The target is ribonuclease VapC from Actinomycetes.

Target sequence: MSRWYLDTSAALKLLVEEAESTALAQAIDDESPRLAASWLLETELRRASNRDPELTQHKVSEFLDGISLYEVPASLFREAGLLPGPNLRSLDALHLATAVRLGVDALVAYDLRLQSAARAVGVHVIAPA

Starting antibody Fv, numbered sequentially along each chain: VH: QVQLQESGPGLVKPSETLSLTCTVSGFLKRLRRYHWVRQAPGKGLEWLGVISANGKTSYNTPFTSRLTISVDTSKNQFSLKLSSVTAADTAVYYCARSRFGYFDHWGQGTLVTVSS VL: EIVLTQSPDFQSVTPKEKVTITCRASQSVRASLHWYQQKPDQSPKLLIKHATKLQSGIPSRFSGSGSGTDFTLTINSLEAEDAATYYCQQSVPYPYTFGQGTKLEIK

The two are predicted to dock like this:
């Protein structure tokens, strides 16, 4: 069974209906991967709830029940800081570093900077649309 | 398209257990939730409870002592057991699937009558 | 538990008229409010999701508005096939709840 890492933009498409939501949900249904993320995802999603009326704390909790959340230890911060991509933001770098350490089969990401950095370090990127 | 179909006895005696099964075409999806909803004759819709593909449940408060919802992923089914039924439990029972909180797929419904 | 109260309970309406049905929640459900149509002897059918978003395959004469506690389903230019009972439903934490229903008949 393959393991897919969800960055926050991908997770939001599964929680809030957007243009890519149907395609992403279908890809997950078809492949039945294990879904993984870091604990950063929980914070990001709960903060996103303040901005989006479709997104409630209950929906976030229910979604996270189906996701394997991994800690971001101190050693991972250094690895994230060394990733390529001069425009890659720190939070995205932590997501990518976590995906690399987990040895995921794919990173689900829609941000072009994150996609480019992931490919540069040999991580397979998917963005169903 | 996914299809849901309820099955089970249409007549149940008072004090016995009402038992229904919902068969889902394809397989049970991890990002979906599977629900039972009922409607007494001439009345509105009443949510009974929900189950996930991994077996986690939540029940409507009046039913917590009498209701069991279960899942059999090998058969793509989820089931309802309601114990100690009375005439008040006579209703059309629907199974339904949700994602994002709304019910986009419903079974056709099955009438269960509680009568001696 | 979140109580949803619909208004009116019943309405008899002439074809081609605009129909408005309201749903009031006992506490904020934000945008987690959905509308269903149910015809006699049929399963409910999803019309509007997330307060305002039209479900695929539903005619554009149906629309939804509102957020928080006050929500409206609107049918512009009612057609004969719209005679049915309409329900709102909230999806904030369990238990999910439905409004009591609004029955529309065509005059």
């Amino acid at each position: 069974m393959s393991r897919w890492y969800l960055d926050t933009s991908a997770a939001l498409k599964l929680l809030v209906e957007e243009a890519e939501s149907t395609a992403l949900a279908q890809a997950i249904d078809d492949e039945s991967p294990r879904l993984a993320a870091s604990w950063l995802l929980e914070t990001e999603l709960r903060r996103a709830s303040n901005r989006d009326p479709e997104l409630t704390q209950h929906k976030v909790s229910e979604f996270l029940d189906g996701i394997s959340l991994y800690e971001v230890p101190a050693s991972l911060f250094r690895e994230a800081g060394l990733l390529p991509g001069p425009n890659l933001r720190s939070l995205d770098a932590l997501h990518l570093a976590t995906a690399v350490r987990l040895g995921v089969d794919a990173l689900v990401a829609y941000d072009l900077r994150l996609q480019s950095a992931a490919r540069a370090v040999g991580v397979h990127v998917i963005a169903p649309a | 398209q996914v299809q849901l179909q309820e099955s089970g006895p249409g007549l149940v005696k008072p004090s016995e257990t009402l038992s229904l099964t919902c068969t889902v075409s394809g397989f049970l999806k991890r990002l979906r939730r599977y629900h039972w909803v009922r409607q007494a004759p001439g009345k509105g819709l009443e949510w009974l409870g929900v189950i996930s593909a991994n077996g986690k449940t939540s029940y409507n408060t009046p039913f917590t002592s009498r209701l069991t919802i279960s899942v059999d992923t090998s058969k793509n089914q989820f089931s309802l057991k309601l114990s100690s039924v009375t005439a008040a439990d006579t209703a059309v029972y629907y199974c339904a699937r949700s994602r994002f909180g709304y019910f986009d797929h419903w079974g056709q419904g099955t009438l269960v009558t509680v009568s001696s | 538990e979140i109580v949803l109260t619909q208004s009116p309970d019943f309405q008899s309406v002439t074809p081609k008229e605009k129909v408005t049905i309201t749903c009031r929640a006992s506490q904020s459900v934000r945008a987690s409010l959905h509308w269903y149509q149910q015809k006699p002897d049929q399963s409910p059918k999803l019309l509007i999701k997330h307060a305002t978003k039209l479900q695929s395959g539903i005619p554009s004469r149906f629309s939804g508005s509102g957020s928080g506690t006050d929500f409206t389903l609107t049918i512009n230019s009612l057609e004969a096939e719209d005679a049915a009972t309409y329900y709102c439903q909230q999806s904030v934490p369990y238990p999910y709840t439905f409004g009591q229903g609004t029955k529309l008949e065509i005059k």

Nothing here is measured: all structures and effects on binding are computed predictions.

## Round 1: VH R30Y + VL Y94H

VH R30 hydrogen-bonds to the backbone of target P33, while VL Y94 rests against target H58 and hydrogen-bonds to E62. Predicted binding is impaired under the double mutation, and the starting design remains the incumbent. VH Y30 contacts target L35 and bonds to the G66 and I67 backbones; VL H94 bonds to target H58 but leaves E62. Either mutation could be responsible.

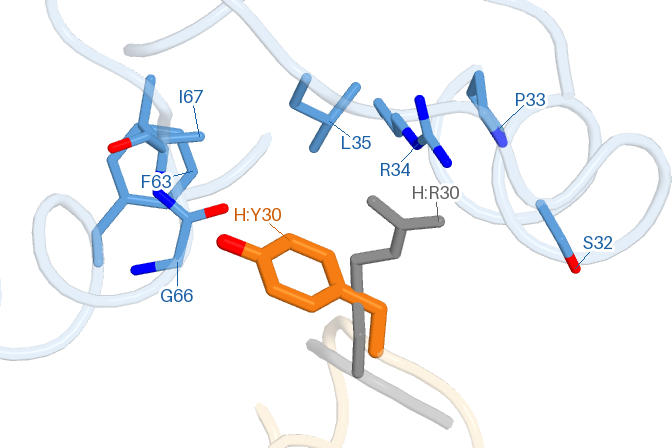
VH R30Y, with the old side chain in gray, the new one in orange, and target residues including P33, L35 and G66 in blue. Dashes in these pictures mark polar contacts in a single prediction; a bond that most other predictions lack is treated as absent in the text.

## Round 2: VH L31T

VH L31 lies against target I28. The L31T variant's affinity is estimated to be higher than the incumbent's, and it takes over. Threonine keeps that contact, adds target A25 and D29, and hydrogen-bonds to D29 through both side chain and backbone. A small hydroxyl-bearing residue probably suits this boundary between nonpolar and acidic surface.

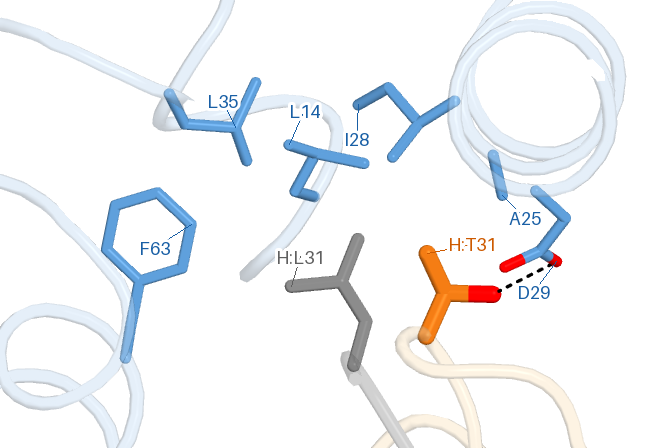
VH L31T beside target A25, I28 and D29.

## Round 3: VL S32V

VL S32 only grazes target P53, E54 and K59. Relative to the incumbent, S32V strengthens the modelled association and is carried forward. Valine settles against target E54, while target E17 loses its packing with VH Y102 and its hydrogen bond to VL H50. The added nonpolar bulk may fill enough space to outweigh those losses.

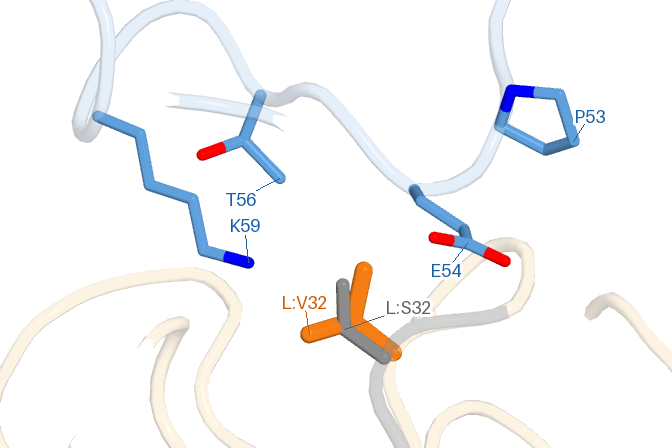
VL S32V with target P53, E54, T56 and K59.

## Round 4: VL R30K

VL R30 hydrogen-bonds to the target backbone at S49, D52 and L55 and to the S49 side chain, and leans on P53. The predicted effect of R30K is favorable, making it the incumbent. Lysine retains the backbone bonds and the packing but adds no partner, so the contacts alone do not explain the gain. Its compact ammonium group may fit the clustered carbonyls better.

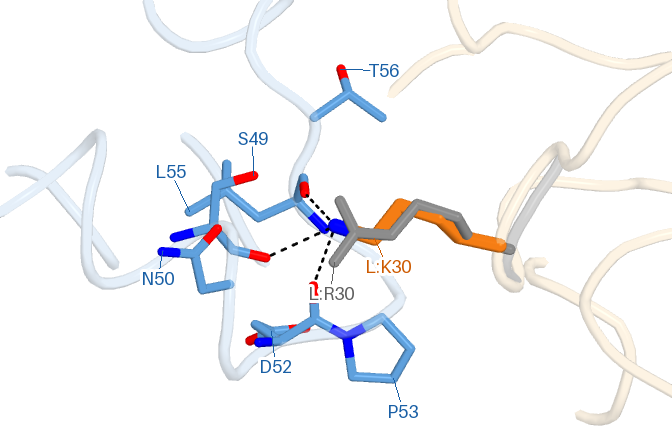
VL R30K among target S49, D52, P53 and L55.

## Round 5: VL Y94H

VL Y94 sits against target H58 and E62, hydrogen-bonding to the latter. Introduced alone, Y94H is a predicted setback for binding and is dropped. Histidine makes no persistent target contact, suggesting that the position benefits from tyrosine's larger ring and far-reaching hydroxyl.

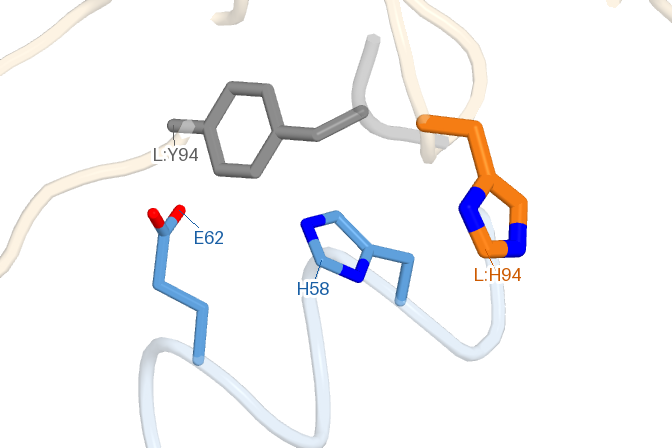
VL Y94H with target H58 and E62.

## Round 6: VH R30W + VH G101I

VH R30 now contacts target I28 and L35 and hydrogen-bonds to D29 and P33; VH G101 just brushes target K59. Computed binding is severely impaired under this pair, and the incumbent stands. Tryptophan spreads over target I28, L35, F63, G66 and I67, and isoleucine meets K59. However, VH positions 30, 31 and 99 all lose hydrogen bonds, so one or both bulky residues may displace the loops.

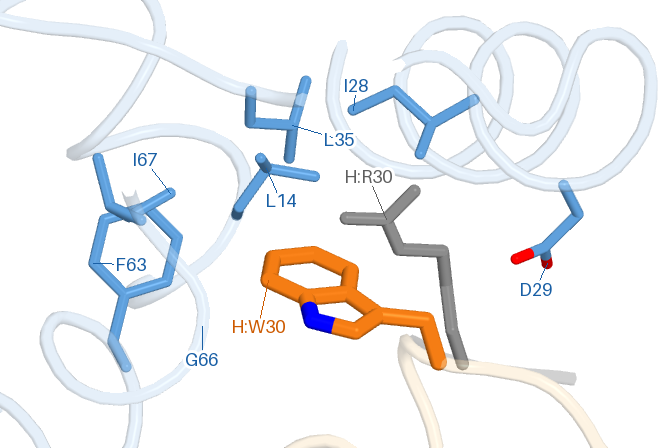
VH R30W near target I28, L35, F63 and I67.

## Round 7: VH R99I

VH R99 lies along target S21, hydrogen-bonding to its backbone and to T22. The R99I variant's affinity is estimated to be close to that of the incumbent, which is retained. Isoleucine finds no stable partner, though VH F100 gains contact with target L14. The arginine's bonds apparently contribute little net benefit.

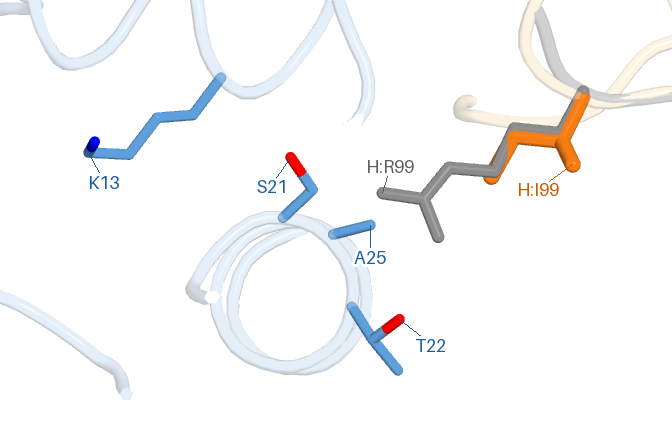
VH R99I beside target S21, T22 and A25.

## Round 8: VH R30S + VL K53L

VH R30 engages target I28, D29, P33 and L35, and VL K53 forms a salt bridge with target E54. Relative to the incumbent, the pair greatly weakens the predicted association and is rejected. Serine bonds only to target D29, and leucine scarcely reaches E54. Lost packing and the lost charge pair are both plausible causes, but they cannot be separated.

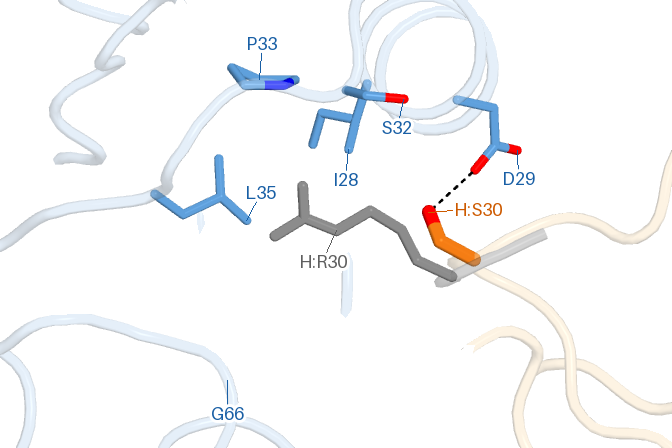
VH R30S with target I28, D29, P33 and L35.

## Round 9: VL K30L

VL K30 donates hydrogen bonds to the target backbone at S49, D52 and L55 and rests on P53. K30L is computed to be strongly unfavorable, so lysine stays. Only the target P53 contact survives. Leucine's side chain cannot donate hydrogen bonds, which probably leaves those carbonyls unsatisfied.

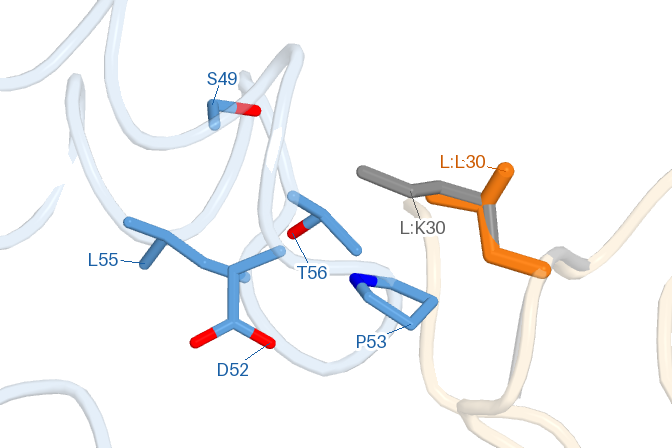
VL K30L near target S49, D52, P53 and L55.

## Round 10: VH R30F + VH R99L

VH R30 touches target I28, D29, P33 and L35, while VH R99 bonds to target S21 and T22. Introduced together, the mutations are a major predicted setback, and neither is kept. Phenylalanine holds target D29 and L35 but loses I28 and P33; leucine only skims A25. Since VH position 99 tolerates isoleucine, R30F is the likelier cause, though it is not tested alone.

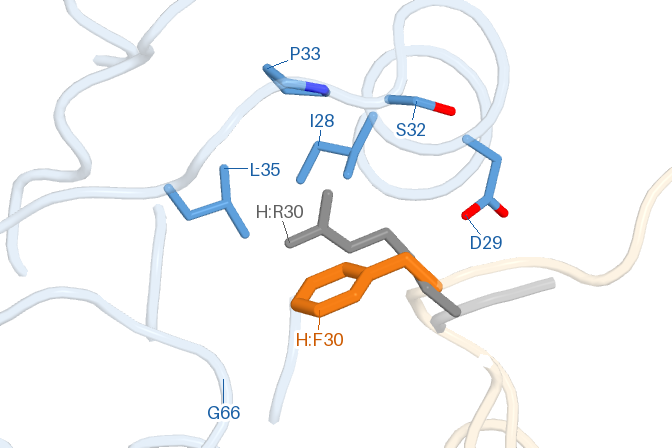
VH R30F among target I28, D29, P33 and L35.

## Round 11: VH F100I

VH F100 covers target L15, V16 and E17. Modelled binding is impaired under F100I, leaving the incumbent in place. Isoleucine touches the same residues and adds a backbone hydrogen bond to target K59, while VH R99 trades target S21 and T22 for a salt bridge with E17. The broad aromatic ring may cover this patch better than a branched side chain.

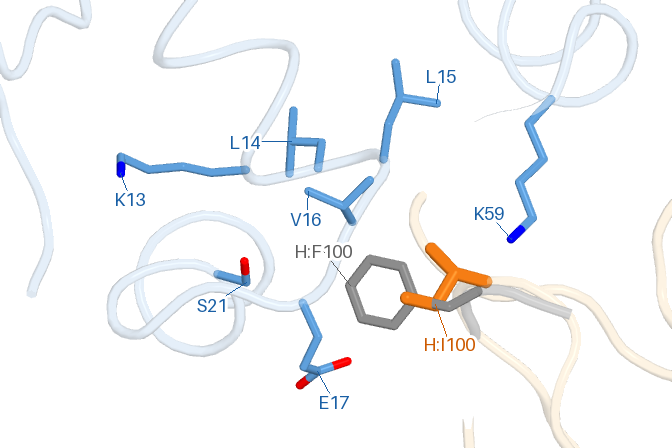
VH F100I with target L15, V16, E17 and K59.

## Round 12: VH R99H

VH R99 hydrogen-bonds to target S21 and T22. The R99H variant's estimated affinity is about the same as the incumbent's, and it is not adopted. Histidine has no lasting target contact, which again suggests that those bonds are dispensable.

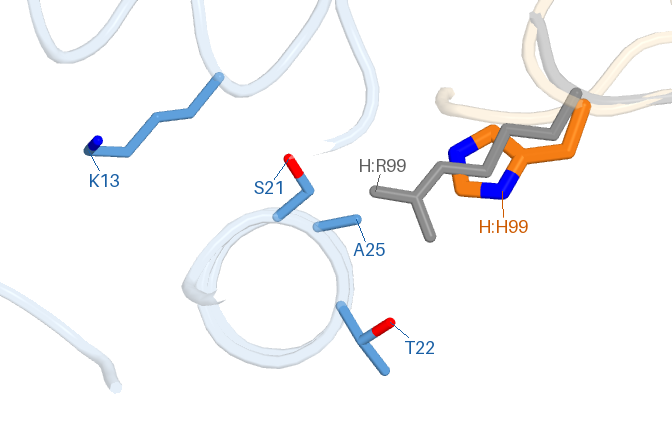
VH R99H near target S21, T22 and A25.

## Round 13: VL K30E

VL K30 directs its positive charge at the backbone carbonyls of target S49, D52 and L55. Relative to the incumbent, K30E sharply weakens the computed association and is discarded. Glutamate, like leucine, keeps only target P53. The missing hydrogen-bond donor likely explains both results, and the negative charge may also repel the carbonyls.

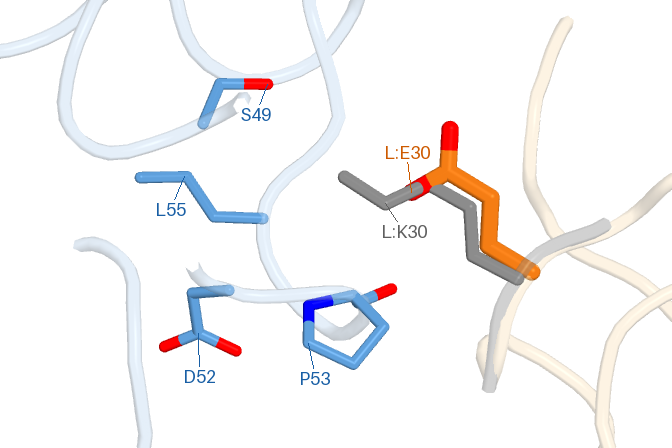
VL K30E beside target S49, D52, P53 and L55.

## Round 14: VH F100R + VL A31L

VH F100 lies over target L15, V16 and E17, and VL A31 meets target P53 through packing and a backbone hydrogen bond. The predicted effect of the pair is highly unfavorable, and the incumbent holds. Arginine bonds to the target backbone at K13, L15 and V16 and forms a salt bridge with E17, while leucine adds E54. Packing on target L15 disappears, as do VH T31's contact with target I28 and VH R99's with target S21. Burying a charge or crowding by leucine could account for the result.

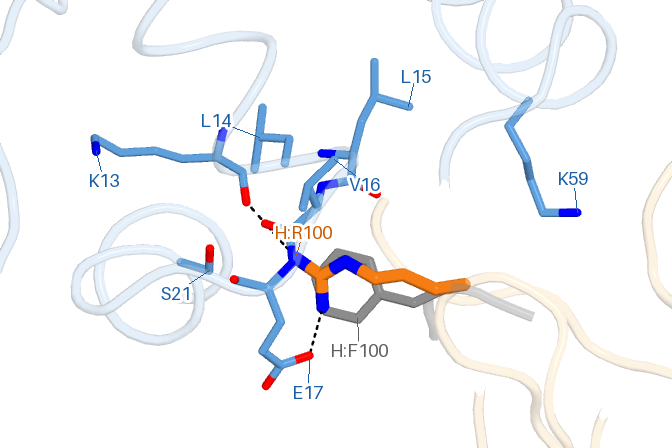
VH F100R among target K13, L15, V16 and E17.

## Round 15: VL H50N

VL H50 rests against target E54. Introduced into this binder, H50N is expected to be neutral for binding and is not retained. Asparagine makes the same contact, so the ring appears unnecessary.

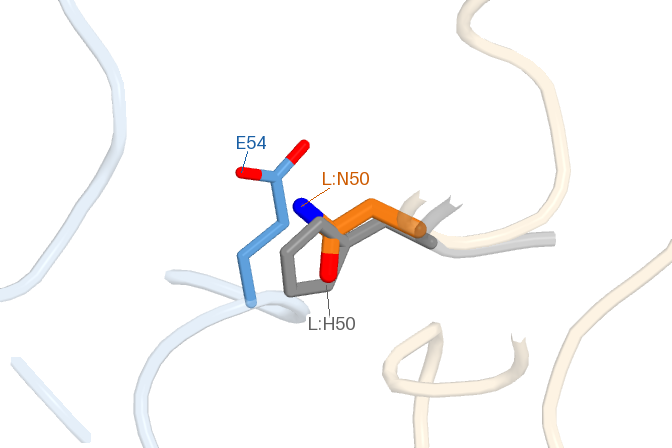
VL H50N beside target E54.

## Round 16: VH R99M + VL P93G

VH R99 bonds to target S21 and T22, and VL P93 makes marginal contact with target H58. Predicted binding is improved under the pair, which becomes the incumbent. Methionine nestles against target L14 and A25, and its backbone hydrogen-bonds to K59. Glycine remains peripheral, while VL V32 gains target T56. Methionine's flexible nonpolar chain may reach surface that isoleucine, leucine and histidine do not, but glycine could also help by relaxing its loop.

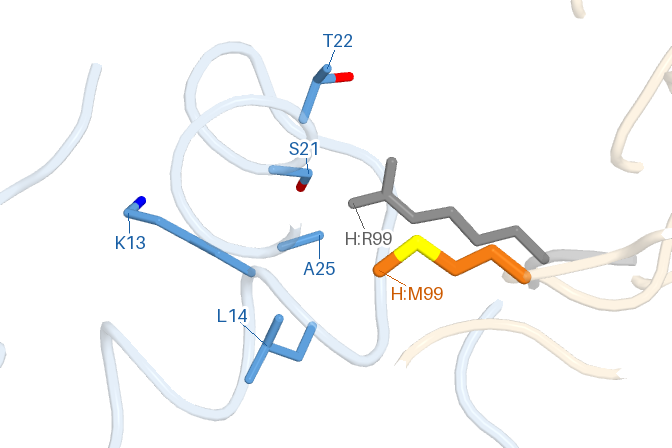
VH R99M with target L14, S21, T22 and A25.

## The resulting design

The best design carries VH L31T + VH R99M + VL R30K + VL S32V + VL P93G and is predicted to bind far better than the start.

Final sequence: VH: QVQLQESGPGLVKPSETLSLTCTVSGFLKRTRRYHWVRQAPGKGLEWLGVISANGKTSYNTPFTSRLTISVDTSKNQFSLKLSSVTAADTAVYYCARSMFGYFDHWGQGTLVTVSS VL: EIVLTQSPDFQSVTPKEKVTITCRASQSVKAVLHWYQQKPDQSPKLLIKHATKLQSGIPSRFSGSGSGTDFTLTINSLEAEDAATYYCQQSVGYPYTFGQGTKLEIK

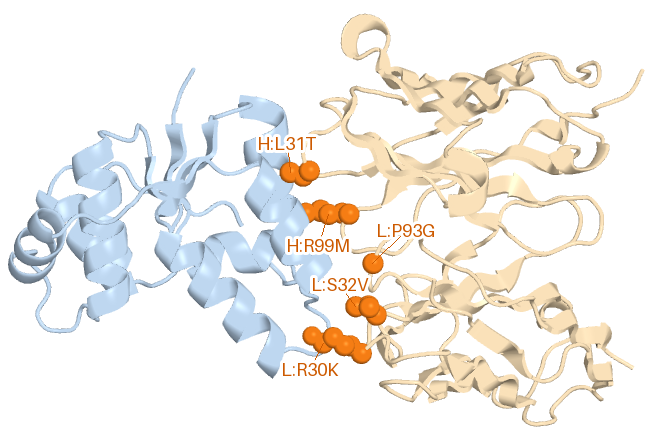
The final complex, with the target in pale blue, the binder in pale orange, and side chains that differ from the start as orange spheres.

## What the predictions favor

The clearest preference is at VL 30, for a positively charged donor facing the backbone of target S49, D52 and L55. Lysine fares better than arginine, and leucine or glutamate far worse. The predictions also favor threonine at VH 31 beside target I28 and D29, valine at VL 32 against target E54, phenylalanine at VH 100 over target L15 to E17, and tyrosine at VL 94 reaching target H58 and E62.

Basic binder residues pair with the target's acids: VH R32 with D29, VH R33 with E62, VH K56 with D65, VL K49 with E17 and VL K53 with E54, although none is tested individually. Arginine appears preferred at VH 30, where every replacement fares worse, always alongside another mutation. VL 50 accepts asparagine, and VH 99 is tolerant, with methionine favored in combination with VL P93G.

The predictions argue against removing the donor at VL 30, replacing VH F100 or VL Y94, and adding bulk or charge merely to create contacts at the expense of existing hydrogen bonds and packing.